# Reworking a Nanobody Against the Terminase Small Subunit

Target, the terminase small subunit from an Alphaproteobacteria bacterium: MTDAAKNNQEIDQELDALATIIKRAERDLADDKMLTIGGLPERTQAVCAKVAEMPVEDGRQYTARLNALISELDTLGKNIASQQQDLLERLTKMDDENPAQNEPEQNGPGQT

Starting nanobody, numbered sequentially along the chain shown: EVQLVESGGGLVQAGGSLRLSCVASGIGANLNWAAWYRQPPGNERDWVATIRGSFKFYADSVKGRFTVSRDNAKNTLYLQMNSLEPEDTATYYCWDWDNGIWGQGTLVTVSS

Co-folded model of the target and the binder:
Amino acid sequence: MTDAAKNNQEIDQELDALATIIKRAERDLADDKMLTIGGLPERTQAVCAKVAEMPVEDGRQYTARLNALISELDTLGKNIASQQQDLLERLTKMDDENPAQNEPEQNGPGQT
Amino acid sequence: EVQLVESGGGLVQAGGSLRLSCVASGIGANLNWAAWYRQPPGNERDWVATIRGSFKFYADSVKGRFTVSRDNAKNTLYLQMNSLEPEDTATYYCWDWDNGIWGQGTLVTVSS
């Protein structure tokens, strides 16, 4: 296996791994289980750096996959931030509307 | 069609600074994923720096000395080059990853 073919294999494997992790993270966010994207930006940056070091004609084969991955990461990060901001606003509103009174969370389904 | 035009090259003494510009024009022109490459005299084209969204990446040889940036309002990519060395002598090219096009290049000569 040539050095170029081995490098392409490593990039393909990392892109597949990142795509899988992002899809899992999107599912966790939909279930309100995700508060951060962890180290995904750093790993994605590492792949971008490796592609940038390739001959342009070889690196171009990854352009569409990297664009999709980065777009998904950007969307995921914005959605996490939006959920955190929405939660903060709801908590602030609860303090204003129920300053010293006990808030009835005691009975029933305990919904958000 | 998209066109890229580099400018800002010239002759500078070692230790000096230069700022390169790359203006993108045409329908679909943007520099969201763009890079600087350089071709030293008699050598192949080498990667220098990449910007993608908010991420910036640098070759080890220029890290800490060069800064890539973008002005979206002007559709312009910049490369600030500080602490220039004779080995930085090259024709510098702007590359648009999304459109797969090069600029015409701008020559930087660093004298010892």

Every structure and every binding outcome below is computed, not measured, and any of them could be wrong.

## G100S

One would expect the G100S candidate to bind the target much more weakly than the running best, which at this point is the starting design. Position 100 lies in CDR3, the third binding loop, where the binder's Gly100 only grazes the target's Arg60. With serine there, the model gives no dependable placement for the residue, so its new contacts cannot be read. Glycine has no side chain, and a likely reason for the loss is that this part of the loop has little room for one. The running best is unchanged.

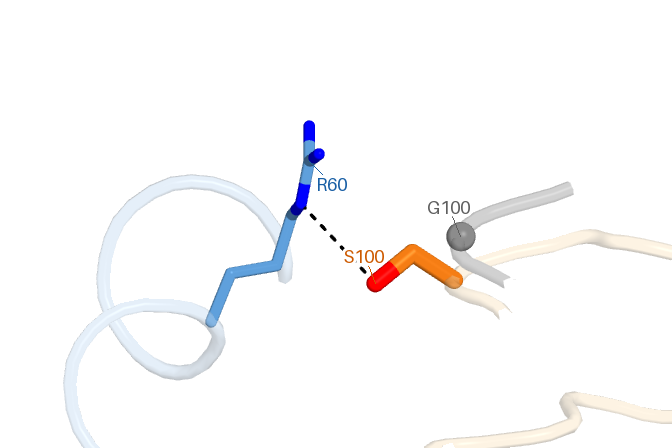
Close-up of G100S beside the target's Arg60, with the old side chain in gray, the new one in orange and the target's residue in blue. Only one of the repeated predictions is pictured each time, with dashes for its possible hydrogen bonds; the description keeps to bonds found in a majority of the models.

## F57T/N99G/G100S

Engineered into the running best, the F57T/N99G/G100S swaps are predicted to loosen binding to the target severely. Phe57, in CDR2, lies against the target's Gln45, Cys48 and Ala49, while Asn99 and Gly100 in CDR3 make only slight contact with Arg60. None of the three new residues is placed reliably. Threonine is smaller and more polar than phenylalanine, which may cost packing at position 57, but G100S is already predicted to be harmful alone, so the shares of the other two swaps stay unknown. None is kept.

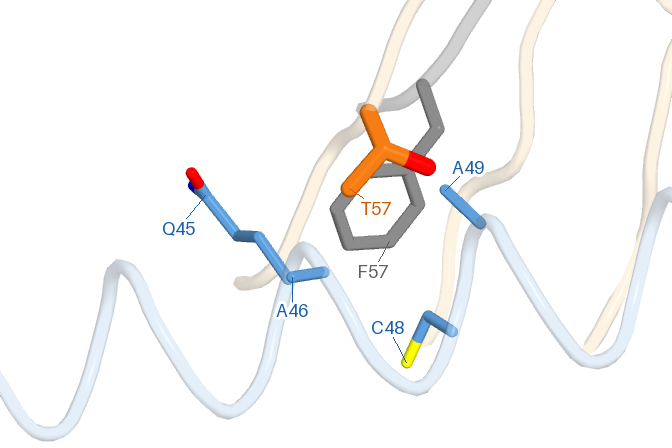
Close-up of F57T, with the target's Gln45, Ala46, Cys48 and Ala49.

## W97F

The predicted binding outcome for W97F, with the running best as the point of comparison, is a large loss. Trp97 sits in CDR3 and packs against the target's Val51, Gly59 and Arg60. Phenylalanine keeps an aromatic ring at this position, yet the model cannot settle where it goes. Phenylalanine is the smaller of the two, so it probably fills this site less completely; being aromatic is apparently not enough. Trp97 stays in the running best.

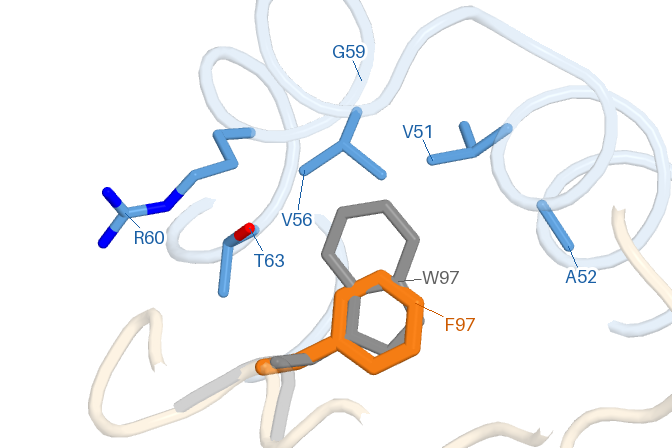
Close-up of W97F, the variant laid onto the earlier design's pose, with the target's Val51, Ala52, Val56, Gly59, Arg60 and Thr63.

## N30D/F55Y/N99R

One would expect the N30D/F55Y/N99R candidate, compared with the running best, to bind the target more tightly. The contacts do not show why. Position 30, in CDR1, has no lasting contact with the target either before or after. In CDR2, Phe55 packs on the target's Gln45, and Tyr55 loses even that. In CDR3, Arg99 makes only the same slight contact with Arg60 that Asn99 made. The three swaps arrive together, so the predicted gain belongs to the set and not to any one of them. All three are carried forward.

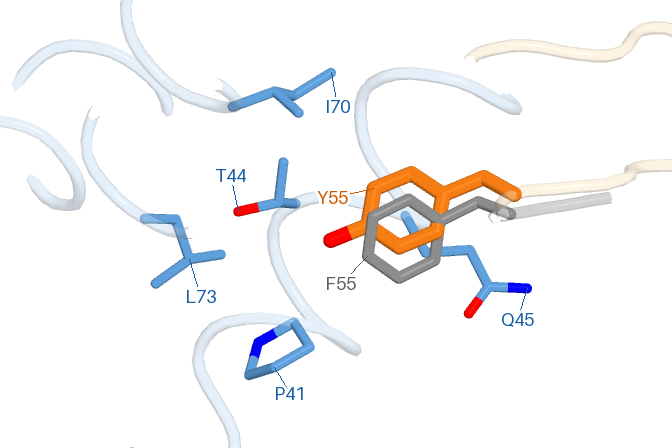
Close-up of F55Y, with the target's Pro41, Thr44, Gln45, Ile70 and Leu73.

## W33L

Engineered into the running best, the W33L swap is predicted to tighten binding to the target by a wide margin. Trp33, in CDR1, packs on the target's Val51, Thr63, Leu66 and Asn67; Leu33 keeps only Leu66. Elsewhere, though, the binder gains packing: Trp47 on Ala49, Arg52 on Asn67 and Tyr55 on Leu73. One inference is that the smaller side chain lets neighboring residues sit closer to the target, repaying what position 33 gives up. The new running best carries Leu33.

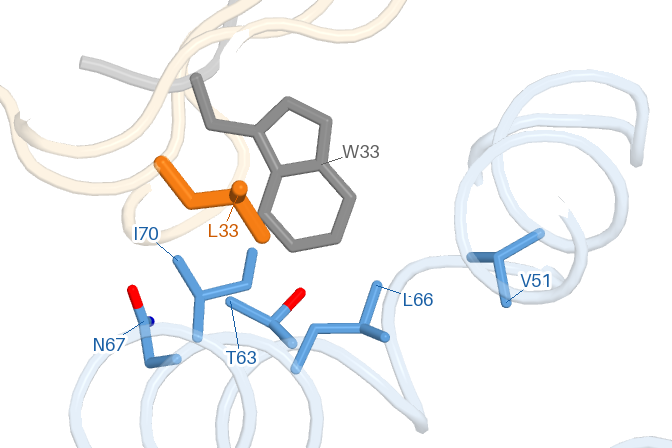
Close-up of W33L, with the target's Val51, Thr63, Leu66, Asn67 and Ile70.

## Y58A/D98V/R99N

The predicted binding outcome for Y58A/D98V/R99N, with the running best as the point of comparison, is a large loss. Tyr58, in CDR2, brushes the target's Gln45, and Arg99, in CDR3, brushes Arg60. Asp98 does more: it hydrogen-bonds to Asn67, and its backbone hydrogen-bonds to Arg60. The model places none of the replacements with confidence. Valine's side chain cannot hydrogen-bond, so the link to Asn67 is a plausible casualty, although the three swaps are not separated here. The running best keeps its own residues at all three positions.

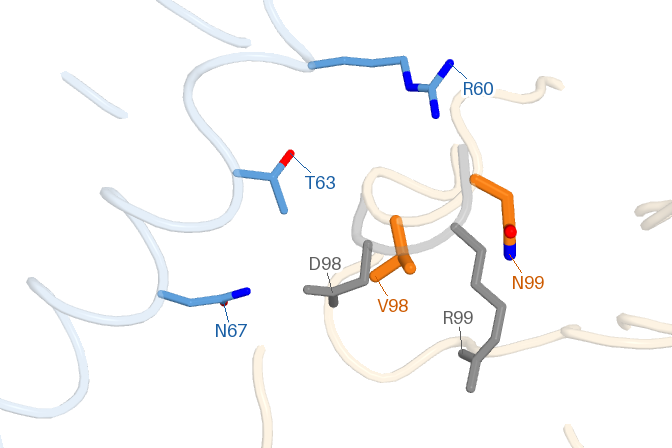
Close-up of D98V and R99N, with the target's Arg60, Thr63 and Asn67.

## L33I

One would expect the L33I candidate, compared with the running best, to bind the target much more weakly. The swap returns to position 33 in CDR1, where Leu33 packs on the target's Leu66. Isoleucine has the same atoms as leucine and is just as greasy, but it branches closer to the backbone, and the model finds no trustworthy position for it. Since size and polarity barely change, the side chain's shape is the likeliest cause. Leu33 remains.

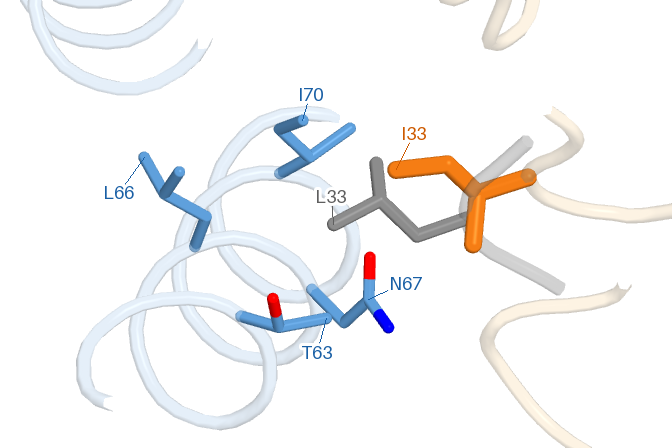
Close-up of L33I, with the target's Thr63, Leu66, Asn67 and Ile70.

## A34M/Y55F/F57V

Engineered into the running best, the A34M/Y55F/F57V swaps are predicted to tighten binding to the target. Position 34, in CDR1, has no lasting target contact before or after. In CDR2, Tyr55 packs on the target's Ile70, Leu73 and Asp74, whereas Phe55 packs on Thr44, Gln45, Cys48 and Ile70. Phe57 had covered those same four residues; Val57 keeps only Gln45. Lys56 also gains a backbone hydrogen bond to Gln45. It looks as though Phe55 takes over the ground Phe57 held, though no single swap can be credited. All three are carried forward, which restores the starting phenylalanine at position 55.

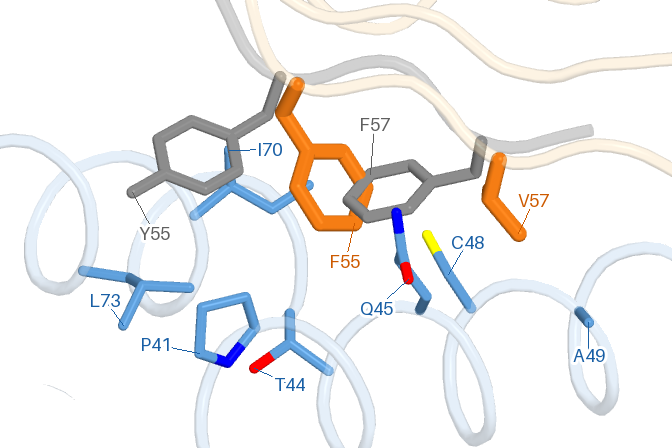
Close-up of Y55F and F57V, with the target's Pro41, Thr44, Gln45, Cys48, Ala49, Ile70 and Leu73.

## R52Y

The predicted binding outcome for R52Y, with the running best as the point of comparison, is a large loss. Arg52, in CDR2, hydrogen-bonds to the target's Asn67 and packs on Asn67 and Ile70. Tyr52 packs on Cys48, Leu66 and Ile70 instead, with no hydrogen bond to Asn67. Two neighbors suffer as well: Leu33 no longer packs on Leu66, and Lys56 loses its backbone hydrogen bond to Gln45. Tyrosine's bulky ring probably crowds Leu33 away from Leu66, which both now compete for. Arg52 stays.

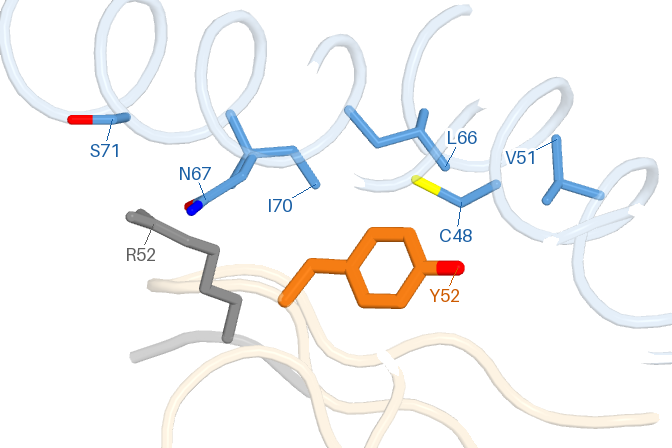
Close-up of R52Y, with the target's Cys48, Val51, Leu66, Asn67, Ile70 and Ser71.

## G100I

One would expect the G100I candidate, compared with the running best, to bind the target much more weakly. Gly100, in CDR3, still makes only slight contact with the target's Arg60, and the model offers no reliable placement for isoleucine. Serine, small and polar, is predicted to do badly here too. Since a large greasy side chain fares no better, the simplest inference is that the position tolerates no side chain easily, whatever its polarity. Glycine is kept.

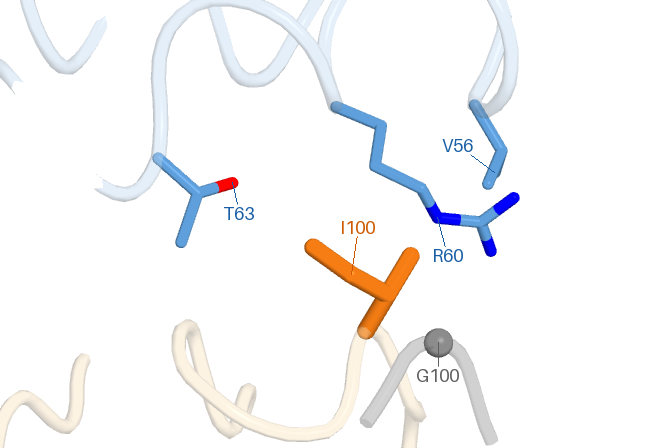
Close-up of G100I, with the target's Val56, Arg60 and Thr63.

## F55L/V57Q/R99W

Engineered into the running best, the F55L/V57Q/R99W swaps are predicted to loosen binding to the target severely. In CDR2, Phe55 packs on the target's Thr44, Gln45, Cys48 and Ile70, and Val57 packs on Gln45. In CDR3, Arg99 barely meets Arg60. No replacement is positioned with confidence. Leucine lacks phenylalanine's flat ring and may cover less of the target's surface, but nothing here separates its effect from those of glutamine and tryptophan. The running best is unchanged.

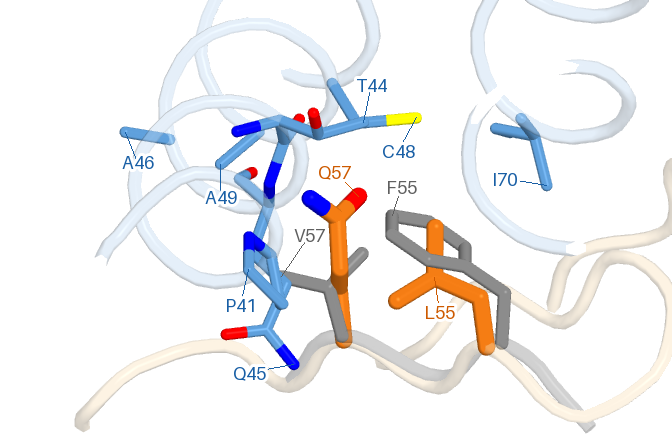
Close-up of F55L and V57Q, the variant laid onto the earlier design's pose, with the target's Pro41, Thr44, Gln45, Ala46, Cys48, Ala49 and Ile70.

## V57T/W97N/D98T

The predicted binding outcome for V57T/W97N/D98T, with the running best as the point of comparison, is a large loss. Val57 packs on the target's Gln45. Trp97 packs on Ala52, Gly59 and Arg60, and its backbone hydrogen-bonds to Arg60. Asp98 hydrogen-bonds to Asn67 and, through its backbone, to Arg60. The model cannot place any of the three new residues dependably. Asparagine is far smaller than tryptophan and has no aromatic ring, so lost packing at 97 is a reasonable suspect, but not a proven one. None of the swaps is kept.

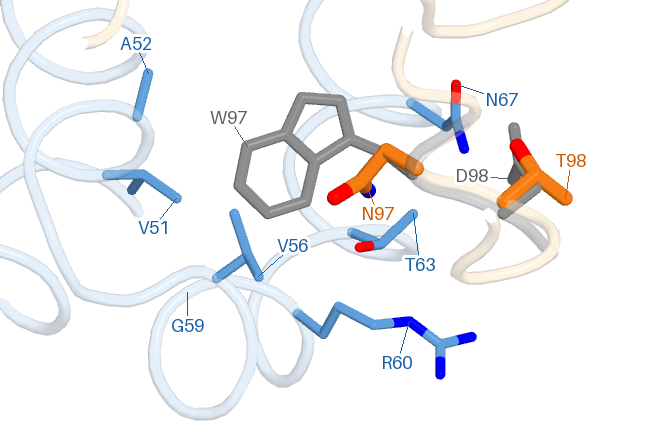
Close-up of W97N and D98T, the variant laid onto the earlier design's pose, with the target's Val51, Ala52, Val56, Gly59, Arg60, Thr63 and Asn67.

## R52L/F55L/V57I

One would expect the R52L/F55L/V57I candidate, compared with the running best, to bind the target much more weakly. All three positions are in CDR2. Leu52 packs on the target's Leu66 and Ile70 but loses Arg52's hydrogen bond to Asn67. Leu55 keeps Gln45, Cys48 and Ile70 but drops Thr44. Ile57 reaches Gln45, Cys48 and Ala49, more than Val57 did. Trp47 also gains Glu53, and Ser54 a hydrogen bond to Asp74, while Leu33 loses Leu66 and Lys56 its backbone hydrogen bond to Gln45. Extra greasy contact evidently does not make up for what is lost, though which swap costs most is unclear. The running best stands.

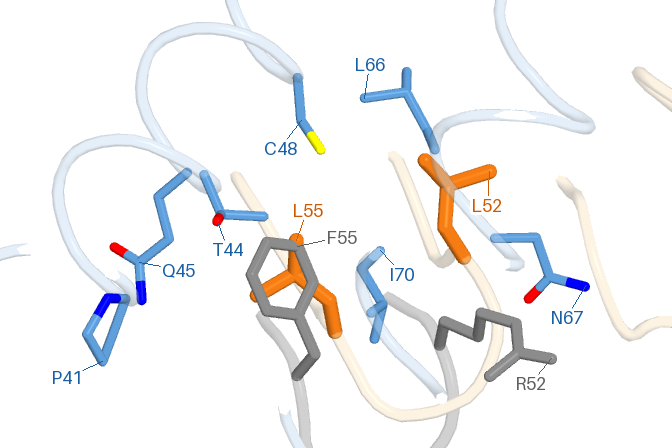
Close-up of R52L and F55L, with the target's Pro41, Thr44, Gln45, Cys48, Leu66, Asn67 and Ile70.

## R52E

Engineered into the running best, the R52E swap is predicted to loosen binding to the target severely. Glu52 still packs on the target's Asn67 and Ile70, as Arg52 does, but the hydrogen bond to Asn67 is gone and the whole binder shifts in the model. The swap turns a positive charge into a negative one, and that reversal probably suits this site poorly. Arg52 remains in the running best.

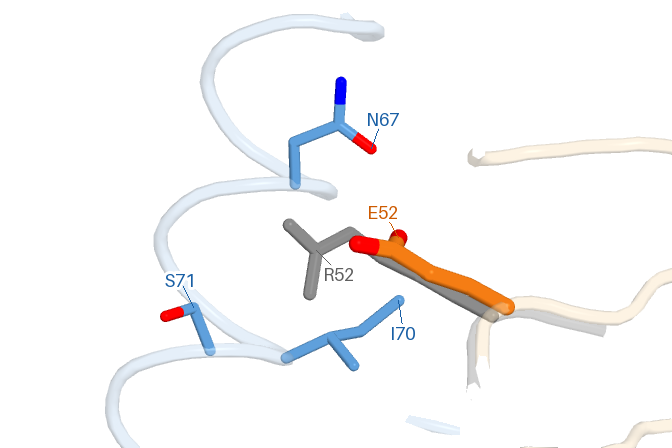
Close-up of R52E, with the target's Asn67, Ile70 and Ser71.

## W97T

The predicted binding outcome for W97T, with the running best as the point of comparison, is a large loss. Trp97 packs on the target's Ala52, Gly59 and Arg60, and its backbone hydrogen-bonds to Arg60. Thr97 holds no lasting contact with the target, and the modelled binder moves to a different pose. Threonine is too small to replace the tryptophan's broad packing, which is the likely reason. Trp97 is retained.

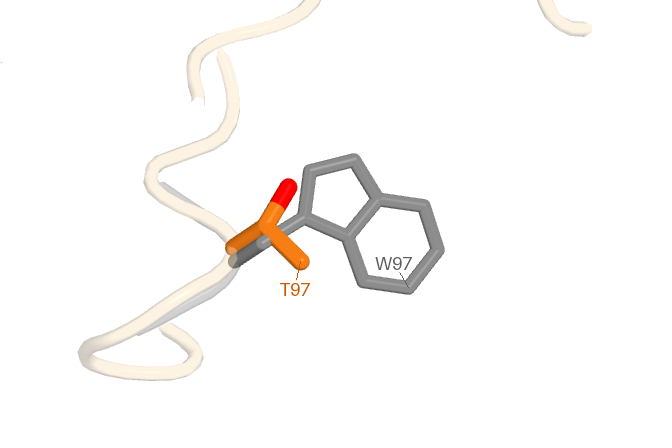
Close-up of W97T, the old binder laid onto the new pose, where no target residue is close enough to be drawn.

## D98R

One would expect the D98R candidate, compared with the running best, to bind the target much more weakly. Asp98, in CDR3, hydrogen-bonds to the target's Asn67 and, through its backbone, to Arg60. The model gives Arg98 no trustworthy position. Arginine is longer and positively charged, so repulsion from the target's own Arg60 is one plausible cause. Asp98 stays.

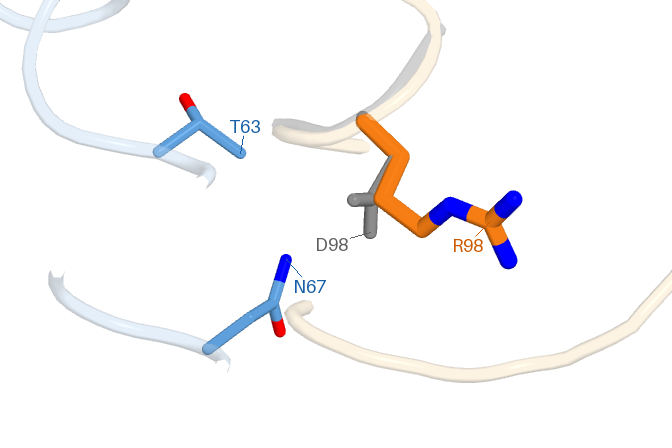
Close-up of D98R, the variant laid onto the earlier design's pose, with the target's Thr63 and Asn67.

## R52A

Engineered into the running best, the R52A swap is predicted to loosen binding to the target, plainly but less drastically than R52Y or R52E. Ala52 still packs on the target's Ile70 but loses both the packing on Asn67 and the hydrogen bond to it. Phe55 adjusts, gaining Pro41 and Leu73 and giving up Cys48. Alanine's short, uncharged side chain cannot replace the bond to Asn67, which probably accounts for the loss. Arg52 is kept.

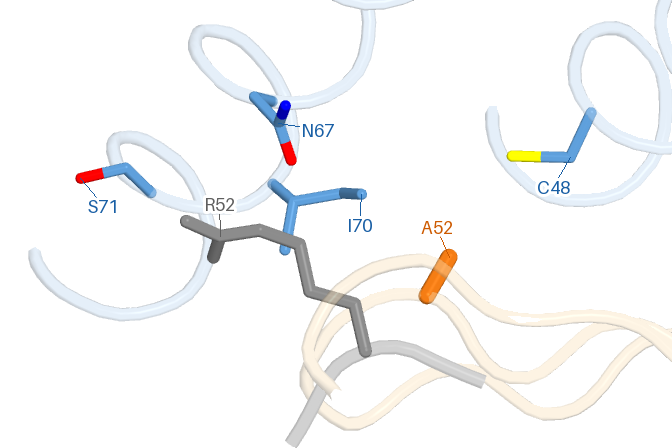
Close-up of R52A, with the target's Cys48, Asn67, Ile70 and Ser71.

## R52Y/S54T/G100L

The predicted binding outcome for R52Y/S54T/G100L, with the running best as the point of comparison, is a large loss. Arg52 bonds to and packs on the target's Asn67, and also packs on Ile70; Ser54, in CDR2, has no lasting contact, and Gly100 only skims Arg60. None of the new residues is placed reliably. R52Y is already predicted to be damaging alone, and leucine puts a bulky side chain where glycine had none; the effect of S54T cannot be told. The running best is unchanged.

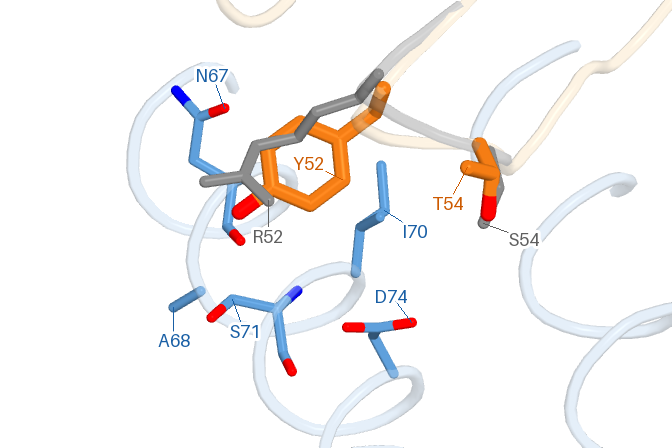
Close-up of R52Y and S54T, the variant laid onto the earlier design's pose, with the target's Asn67, Ala68, Ile70, Ser71 and Asp74.

## The Overall Best

The overall best is the candidate reached with A34M/Y55F/F57V. It differs from the starting design by N30D, W33L, A34M, F57V and N99R, and is predicted to bind far more tightly.

Overall best sequence: EVQLVESGGGLVQAGGSLRLSCVASGIGADLNLMAWYRQPPGNERDWVATIRGSFKVYADSVKGRFTVSRDNAKNTLYLQMNSLEPEDTATYYCWDWDRGIWGQGTLVTVSS

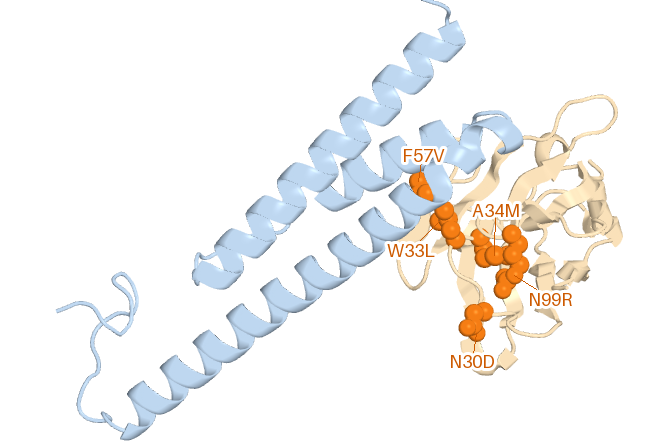
The whole final complex, with the target in pale blue, the binder in pale orange and the side chains that differ from the start as orange spheres.

## What This Target Wants from a Binder

The predictions favor a binder that sets greasy and aromatic side chains against the target's helices and pins them with a few polar contacts. In CDR3, position 97 calls for tryptophan: phenylalanine and threonine each fail alone. Beside it, Asp98 bonds to Asn67 and Arg60; arginine fails there alone, while valine and threonine fail only in company. Position 100 should stay glycine, since serine and isoleucine are both predicted to be costly.

In CDR2, position 52 wants arginine, which both bonds to Asn67 and packs beside it. Alanine is plainly worse, and tyrosine and glutamate much worse. Phenylalanine at 55 and valine at 57 belong to the best design, but their swaps were always tested in groups, so that preference is tentative. In CDR1, position 33 favors leucine over both tryptophan and isoleucine, a sign that shape matters as much as greasiness.

The framework residues Tyr37, Trp47 and Trp102, along with Trp95 in CDR3, also pack on the target, around Ala49, Ala52, Val56 and Arg60, but none was varied. The benefit of N30D, A34M and N99R is likewise unresolved. What the predictions advise against is adding a side chain at 100, shrinking Trp97, or giving up the polar links to Asn67 in exchange for more greasy contact.